# Exploring a minibinder one variant at a time

The target is the P27 family phage terminase small subunit from Finegoldia magna.

Target sequence: MIKTKDIKKYLLDNVEEQDPVTLEKIDRYIEFVEVLQMLLNTVKEVGVTTVTTNATQKFTKANPALAEINKLNTQLLNIERSFKFKEKDIEVERVELI

Starting minibinder: SKNPFFFIRYIIIQRILEVLFDAIDDVKDPSSVEDVDEIISLFEQMDDVLKDLKDEDDDDDDEDFQEALKLIEKLIKILEKLKSH

Structure prediction before any mutation:
Amino acid sequence: MIKTKDIKKYLLDNVEEQDPVTLEKIDRYIEFVEVLQMLLNTVKEVGVTTVTTNATQKFTKANPALAEINKLNTQLLNIERSFKFKEKDIEVERVELI
Amino acid sequence: SKNPFFFIRYIIIQRILEVLFDAIDDVKDPSSVEDVDEIISLFEQMDDVLKDLKDEDDDDDDEDFQEALKLIEKLIKILEKLKSH
């Protein structure tokens, strides 16, 4: 389980400036991580494959959540690259996020 | 000068890999799976994302990222074996 409140606190503590644009990006990032968790829960409950019935024939296909996880992972990475962080030698306390 | 997302990204990737590895481990006979290729593509994309993050980080000797890369490669090899059966 990903602890999004701890991630948000970590981001708030480390961004160079908490301007309205940066705060909105943090909220968007957290929202995407929460959606990622819901998709991962779907994979955990259903599995990496699903059975699809078309007429009388059954297919086993990849769980559609896998493609959405990939897309979301890319969107998260793009947001991550857009942040400005404090430059000092950071002894960043490890955030316990598991 | 470590990017704070180095930590966050590692945690996210570890959670993704944990869930996917457990879910794949339950598939013992993939002969009924017509599209294992899409699952392999997912892990290959995750491998690419991790490598991109490592290349962008000036401090790229992180043991945790190296472990995540090795895990992804192991999962891809398991999936390729399942596909060939």

Nothing here is measured: every structure and every effect on binding comes from computational prediction.

## 1. I8L+D35E

Which direction does predicted binding move with I8L+D35E?

Upward, and this variant becomes the baseline. In the binder's first helix, Ile8 rests against target Ile7, Tyr10, Leu11 and Tyr29, whereas Leu8 meets target Tyr10 and Glu80. Nearby, binder Ile12 gains target Leu36 and Leu76. In the binder's loop, the longer Glu35 reaches target Ala62, which Asp35 only grazes. Better nonpolar packing may explain the gain, but neither mutation is tested alone.

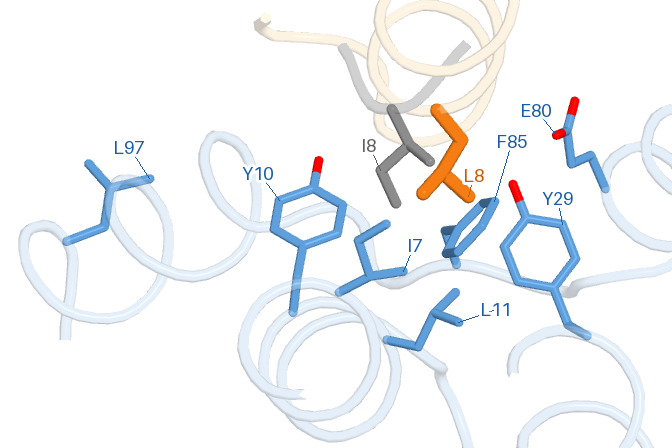
I8L beside target Ile7, Tyr10, Leu11, Tyr29 and Glu80, with the old side chain gray, the new one orange and target residues blue. These views use one predicted model apiece and draw its polar contacts as dashes; the text counts only contacts that most of the models share.

## 2. L8A

Would L8A strengthen how the binder grips the target?

No, it weakens the predicted grip, so Leu8 stays. Alanine gives up the contacts with target Tyr10 and Glu80 and only skims Ile7 and Tyr29. The binder also shifts, and its Ile11 and Ile12 lose target Ile2 and Leu36, respectively. A methyl group is probably too small to fill this part of the interface.

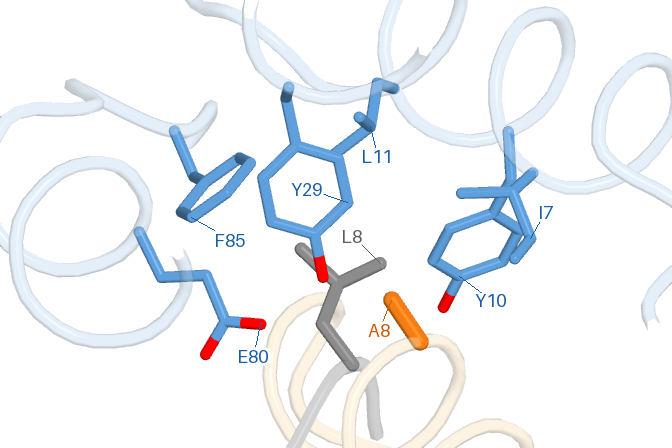
L8A among target Ile7, Tyr10, Tyr29 and Glu80.

## 3. S1K+E35V

Can S1K+E35V be regarded as beneficial for engaging the target?

No, it is predicted to be inconsequential, and neither mutation is kept. At the binder's N-terminus, Ser1 has no lasting partner, and Lys1 merely brushes target Lys88. In the loop, Val35 keeps target Ala62 and adds Thr49 and Lys61. Touching more of the target does not necessarily improve a design.

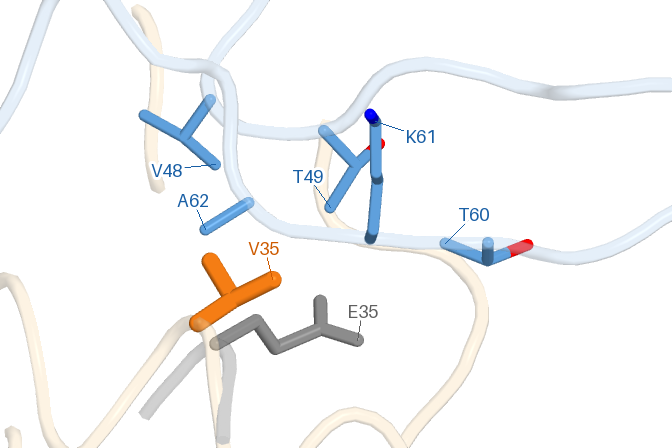
E35V near target Thr49, Lys61 and Ala62.

## 4. I12T+A23M

Compared with the baseline, does I12T+A23M improve binding?

No, predicted binding declines, and both first-helix mutations are dropped. The smaller, polar Thr12 hardly reaches target Leu36 and Leu76, against which Ile12 sits. Binder Met23 extends to target Lys44, Gly47 and Val48, making more contact than alanine does. The lost hydrophobic packing may outweigh that addition, although the methionine could carry a cost of its own.

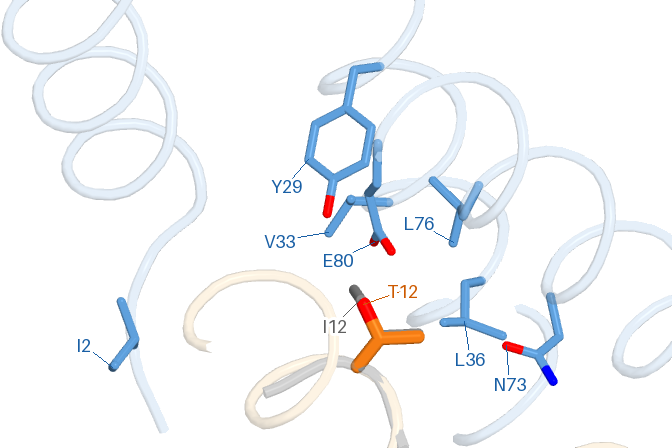
I12T with target Tyr29, Leu36, Asn73 and Leu76.

## 5. R15A

Which way does modelled binding move with R15A?

Upward, and R15A joins the baseline. Arg15, in the binder's first helix, lies against target Met1 and Ile2 but puts its positive charge near target Lys44. With alanine, the binder resettles and position 15 meets target Leu36 and Leu40. Relief of charge repulsion and a closer fit to these leucines are both plausible reasons.

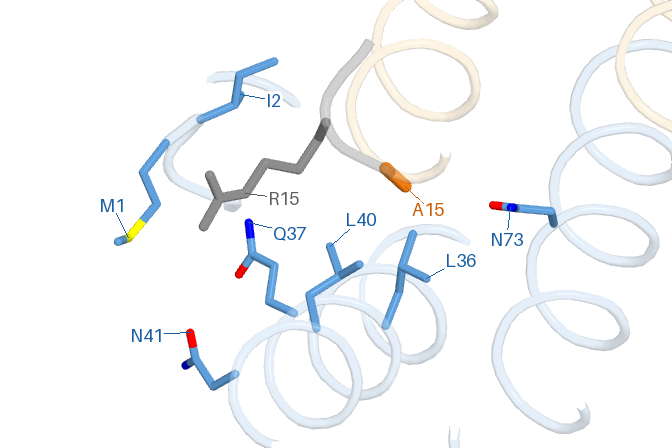
R15A beside target Met1, Ile2, Leu36 and Leu40.

## 6. F7P

Would F7P tighten the binder's hold?

No, computed binding stays roughly where it was, and Phe7 is retained. Proline keeps the contact with target Tyr10 but loses Ile7. It often disrupts helices, so it may be tolerated here because position 7 lies near the start of the binder's first helix.

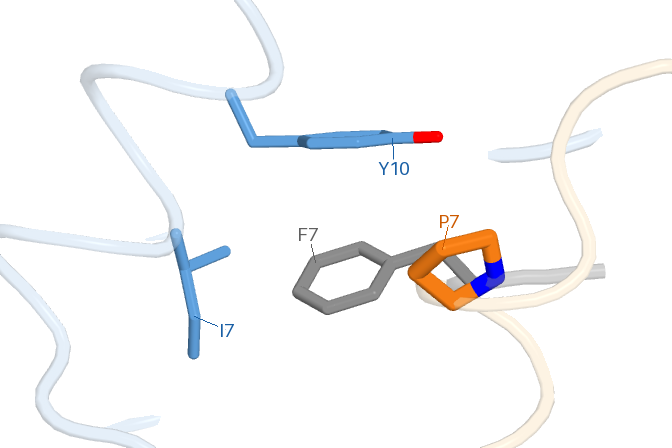
F7P next to target Ile7 and Tyr10.

## 7. S1H+I11Y

Can S1H+I11Y be considered helpful for engaging the target?

No, the prediction is that it is detrimental, and the baseline stands. The binder's terminal His1 finds no stable partner. In the first helix, Tyr11 keeps isoleucine's contact with target Ile7, adds Ile2 and hydrogen bonds to the backbone of Lys3. However, the binder moves, its Leu8 losing target Tyr29 and its Ile12 losing target Asn73 and Leu77. The bulky ring may make its contacts at its neighbors' expense.

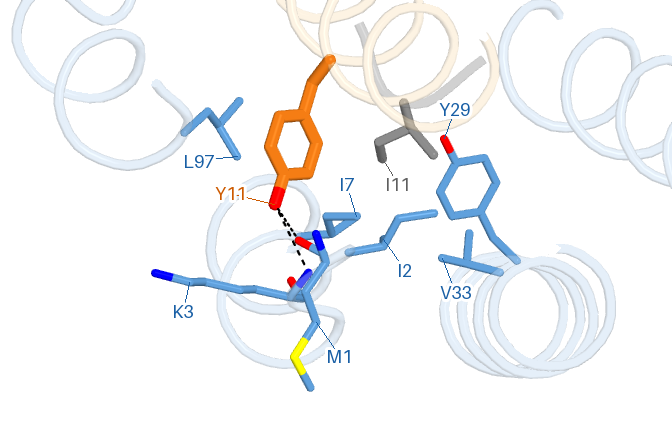
I11Y near target Ile2, Lys3 and Ile7.

## 8. F5R+L42E

Does the F5R+L42E variant bind better than the baseline?

Yes, predicted binding improves, and both mutations are carried forward. In the first helix, Phe5 simply leans on target Glu80. Arg5 forms a salt bridge with it, hydrogen bonds to the backbone of target Glu80 and Phe83, and touches Phe85. Binder Arg9 also gains a salt bridge to target Glu80.

In the second helix, Glu42 preserves leucine's contacts with target Leu66, Ala67 and Asn70 while adding a side-chain hydrogen bond to Asn70. Both mutations appear to give polar target groups suitable partners, though their shares of the gain are unknown.

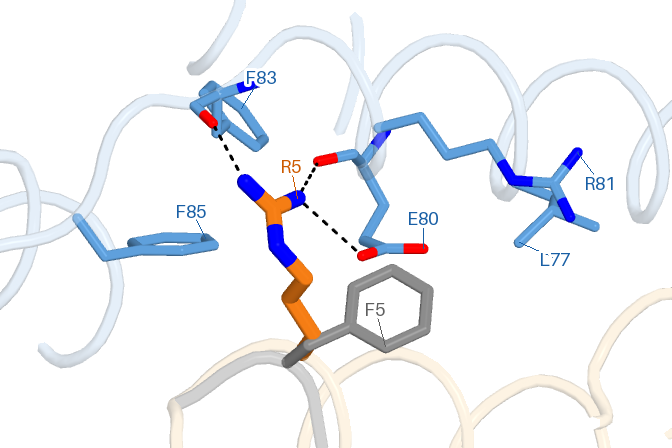
F5R with target Glu80, Phe83 and Phe85.

## 9. F7K+S31V

In which direction does F7K+S31V take predicted binding?

Downward, so neither mutation is adopted. In the first helix, Lys7 keeps target Tyr10 but lacks phenylalanine's contact with Ile2. In the loop, Val31 trades a faint touch on target Thr60 for one on Thr49. The binder repositions and its Arg5 loses the salt bridge to target Glu80, which may matter more than either local change.

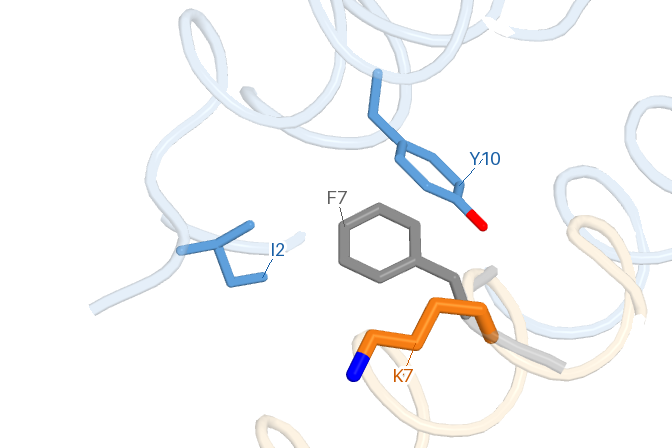
F7K beside target Ile2 and Tyr10.

## 10. A15T+E38P

Would A15T+E38P give the binder a firmer grip?

No, the modelled grip weakens, and the baseline is unchanged. Thr15 meets target Leu36 and Leu40 just as alanine does, but binder Glu18 and Asp22 lose their packing against target Leu40 and Lys44. In the second helix, Pro38 gives up glutamate's contact with target Ala62. Either crowding by threonine or backbone strain from proline could be responsible.

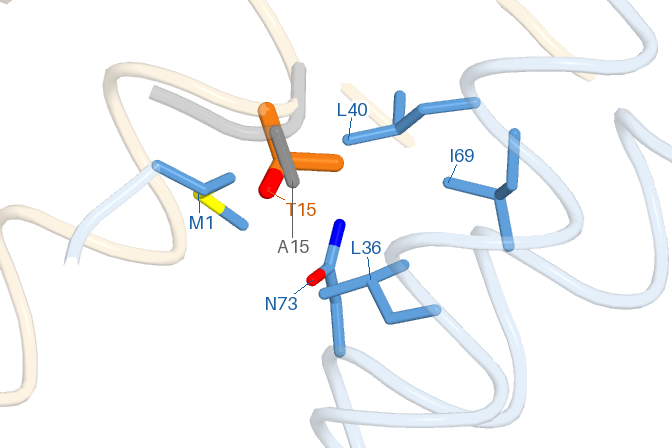
A15T near target Leu36 and Leu40.

## 11. P4Y+D52Y

Is P4Y+D52Y beneficial for engaging the target?

No, it is computed to be detrimental and is set aside. Pro4, at the start of the first helix, nestles against target Tyr10, Asn14 and Phe85, while Tyr4 only grazes target Glu80. In the second helix, Tyr52 still touches target Leu77 and hydrogen bonds to Arg81, but cannot replace aspartate's salt bridge to that arginine. Either loss could account for the decline.

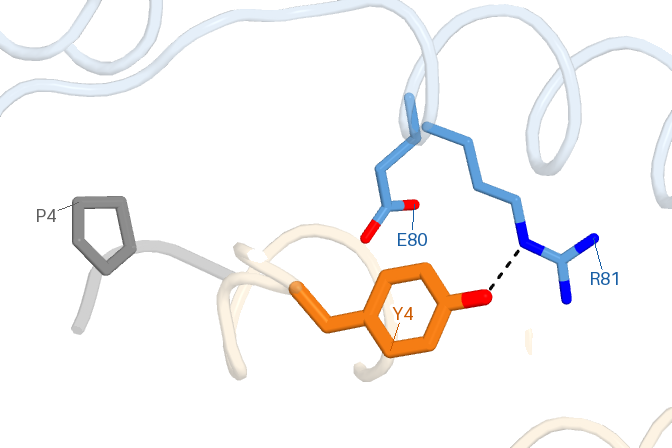
P4Y with target Glu80 and Arg81, the old binder superimposed on the new pose.

## 12. L8K+I39T

Relative to the baseline, is binding improved by L8K+I39T?

No, predicted binding falls sharply, and the variant is discarded. Binder Leu8 now sits among target Leu11, Tyr29, Glu80 and Phe83, whereas Lys8 manages only a faint contact with Glu80. In the second helix, Thr39 loosens isoleucine's contact with target Ala62. A charge probably suits the largely hydrophobic site around position 8 poorly, though I39T may contribute.

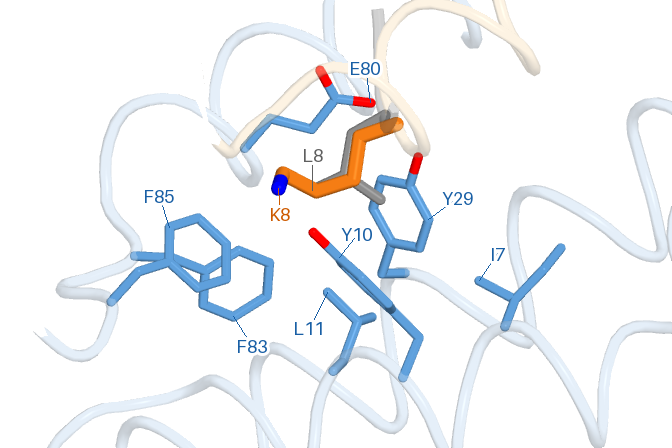
L8K among target Leu11, Tyr29, Glu80 and Phe83.

## 13. P4Y+I11Y

Where does computed binding go with P4Y+I11Y?

Steeply downward, so the binder keeps Pro4 and Ile11. Here Tyr4 retains proline's partners and adds a hydrogen bond to target Asn14, while Tyr11 spreads beyond target Ile7 to Met1, Ile2 and Val33. Between the new rings, however, binder Arg5 loses its hydrogen bond to the target Glu80 backbone, and binder Leu8 loses target Phe83. The added bulk may keep the first helix from seating well.

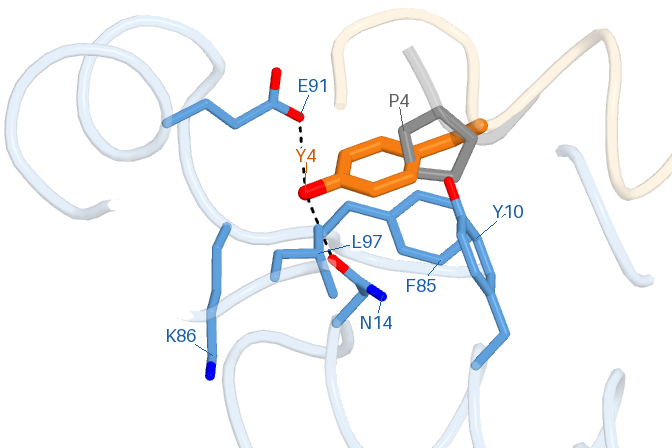
P4Y beside target Tyr10, Asn14 and Phe85.

## 14. V49D

Would V49D strengthen the binder's hold on the target?

No, it is expected to weaken it, and Val49 stays. Both side chains sit in the second helix with only glancing contact to target Asn73 and Thr74, and aspartate also skims Asn70. Binder Asp52 loses target Leu77. The contacts explain little, though an unpaired charge near the interface could be costly.

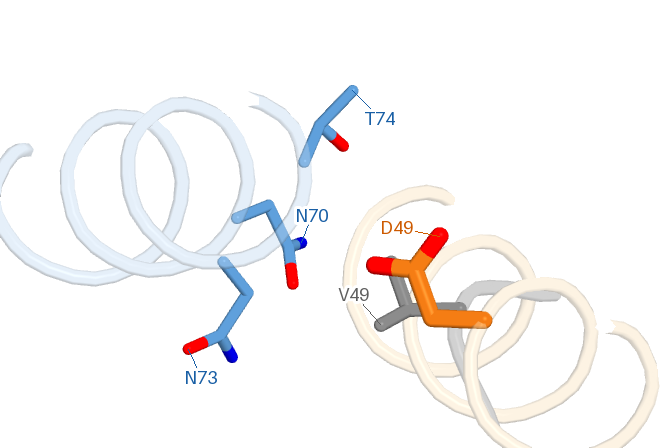
V49D near target Asn70, Asn73 and Thr74.

## 15. R5K+L53Y

Can R5K+L53Y be counted as a benefit to binding?

No, it is predicted to be strongly detrimental and is not kept. Lys5 preserves the charge but loses arginine's salt bridge to target Glu80 and its hydrogen bonds to the target backbone. In the second helix, Tyr53 keeps leucine's contact with target Leu77 and hydrogen bonds to Glu80, while binder Arg9 loses its salt bridge there. Lysine may be a poor substitute for the branched guanidinium group, or tyrosine may compete for the glutamate.

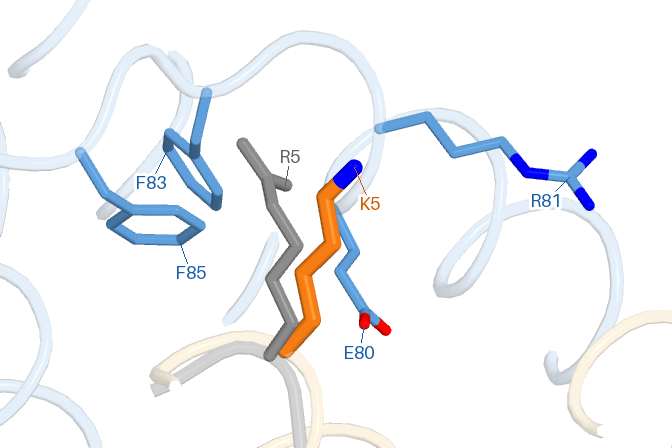
R5K with target Glu80, Phe83 and Phe85.

## 16. E42H+M46I

Does E42H+M46I improve on the baseline's binding?

No, modelled binding declines greatly, and both second-helix mutations are rejected. His42 remains against target Leu66 and Ala67 but lacks glutamate's side-chain hydrogen bond to Asn70. Binder Ile46 scarcely reaches that asparagine, on which Met46 rests. Both changes loosen contact with target Asn70, suggesting that it is an important partner.

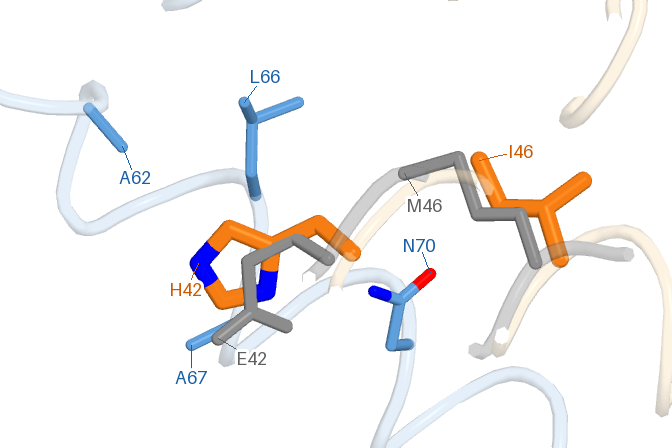
E42H+M46I beside target Leu66, Ala67 and Asn70.

## 17. M46L

Which direction does predicted binding move with M46L alone?

Far downward, so Met46 remains. Leu46 still lies against target Asn70, and binder Val49 even gains target Asn73, so the contacts do not explain the drop. Since leucine and isoleucine both appear in much poorer variants, this position may prefer methionine's flexible, unbranched chain.

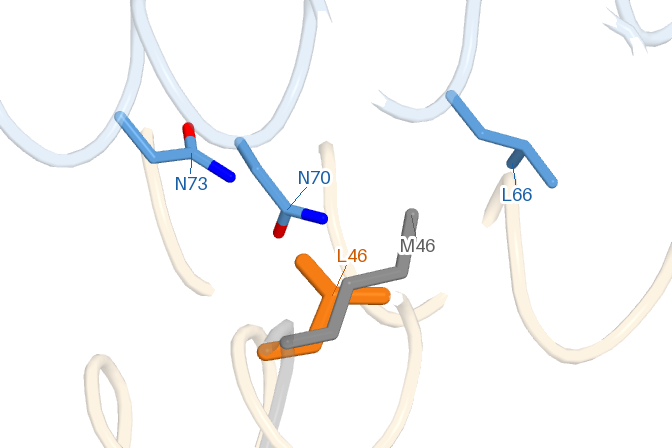
M46L near target Leu66, Asn70 and Asn73.

## 18. S31V

Would S31V by itself strengthen the grip?

No, it greatly weakens the predicted grip, and Ser31 stays. In the loop, serine lightly touches target Thr60, whereas valine settles against Thr49. The binder shifts, its Arg5 losing the salt bridge to target Glu80 and its Leu8 losing target Tyr29. That bridge also breaks with F7K+S31V, suggesting that this loop mutation can unsettle distant contacts.

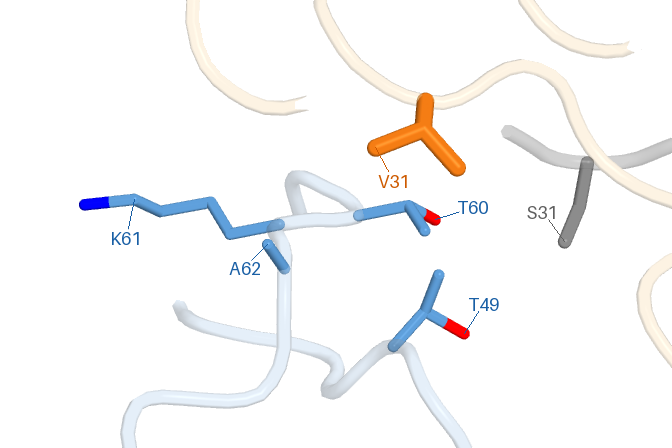
S31V with target Thr49 and Thr60, the old binder superimposed on the new pose.

## The resulting design

The best design is variant 8, which carries F5R+I8L+R15A+D35E+L42E. It is predicted to be far better than the starting binder, and its interface is modelled with confidence.

Final sequence: SKNPRFFLRYIIIQAILEVLFDAIDDVKDPSSVEEVDEIISEFEQMDDVLKDLKDEDDDDDDEDFQEALKLIEKLIKILEKLKSH

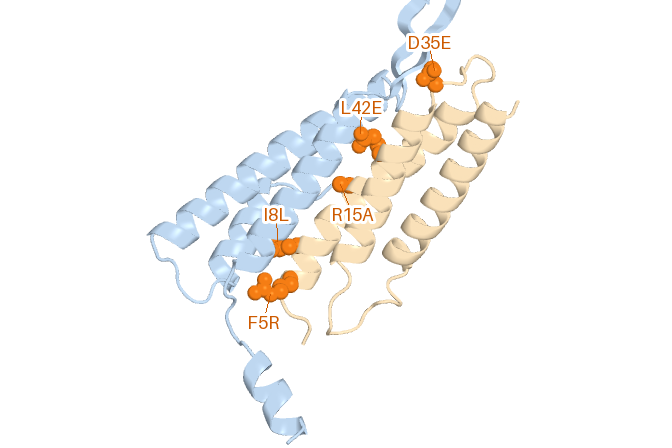
The whole final complex, with the target pale blue, the binder pale orange and side chains that differ from the start as orange spheres.

## What does this target want from a binder?

Along the binder's first helix, the predictions favor nonpolar side chains of fitting size: Pro4 against target Tyr10 and Phe85, Leu8 among target Leu11, Tyr29 and Phe83, Ile11 on target Ile7, Ile12 on target Leu76 and Leu77, and a small Ala15 facing target Leu36 and Leu40. Beside them, binder Arg5 and Arg9 pair with target Glu80, with Arg5 also bonding to the target backbone.

On the second helix, they favor a hydrogen-bonding Glu42 and a flexible Met46 around target Asn70, with an acidic Asp52 opposite target Arg81. Single mutations support binder Leu8, Ala15, Ser31, Met46 and Val49 directly, while the other preferences rest on paired mutations or contacts alone.

The predictions argue against alanine or lysine at binder position 8, arginine at 15, valine at 31, branched side chains at 46, aspartate at 49 and tyrosine at 4 or 11. New local contacts often fail to help when the interactions around binder Arg5, Leu8 and Ile12 are lost in exchange.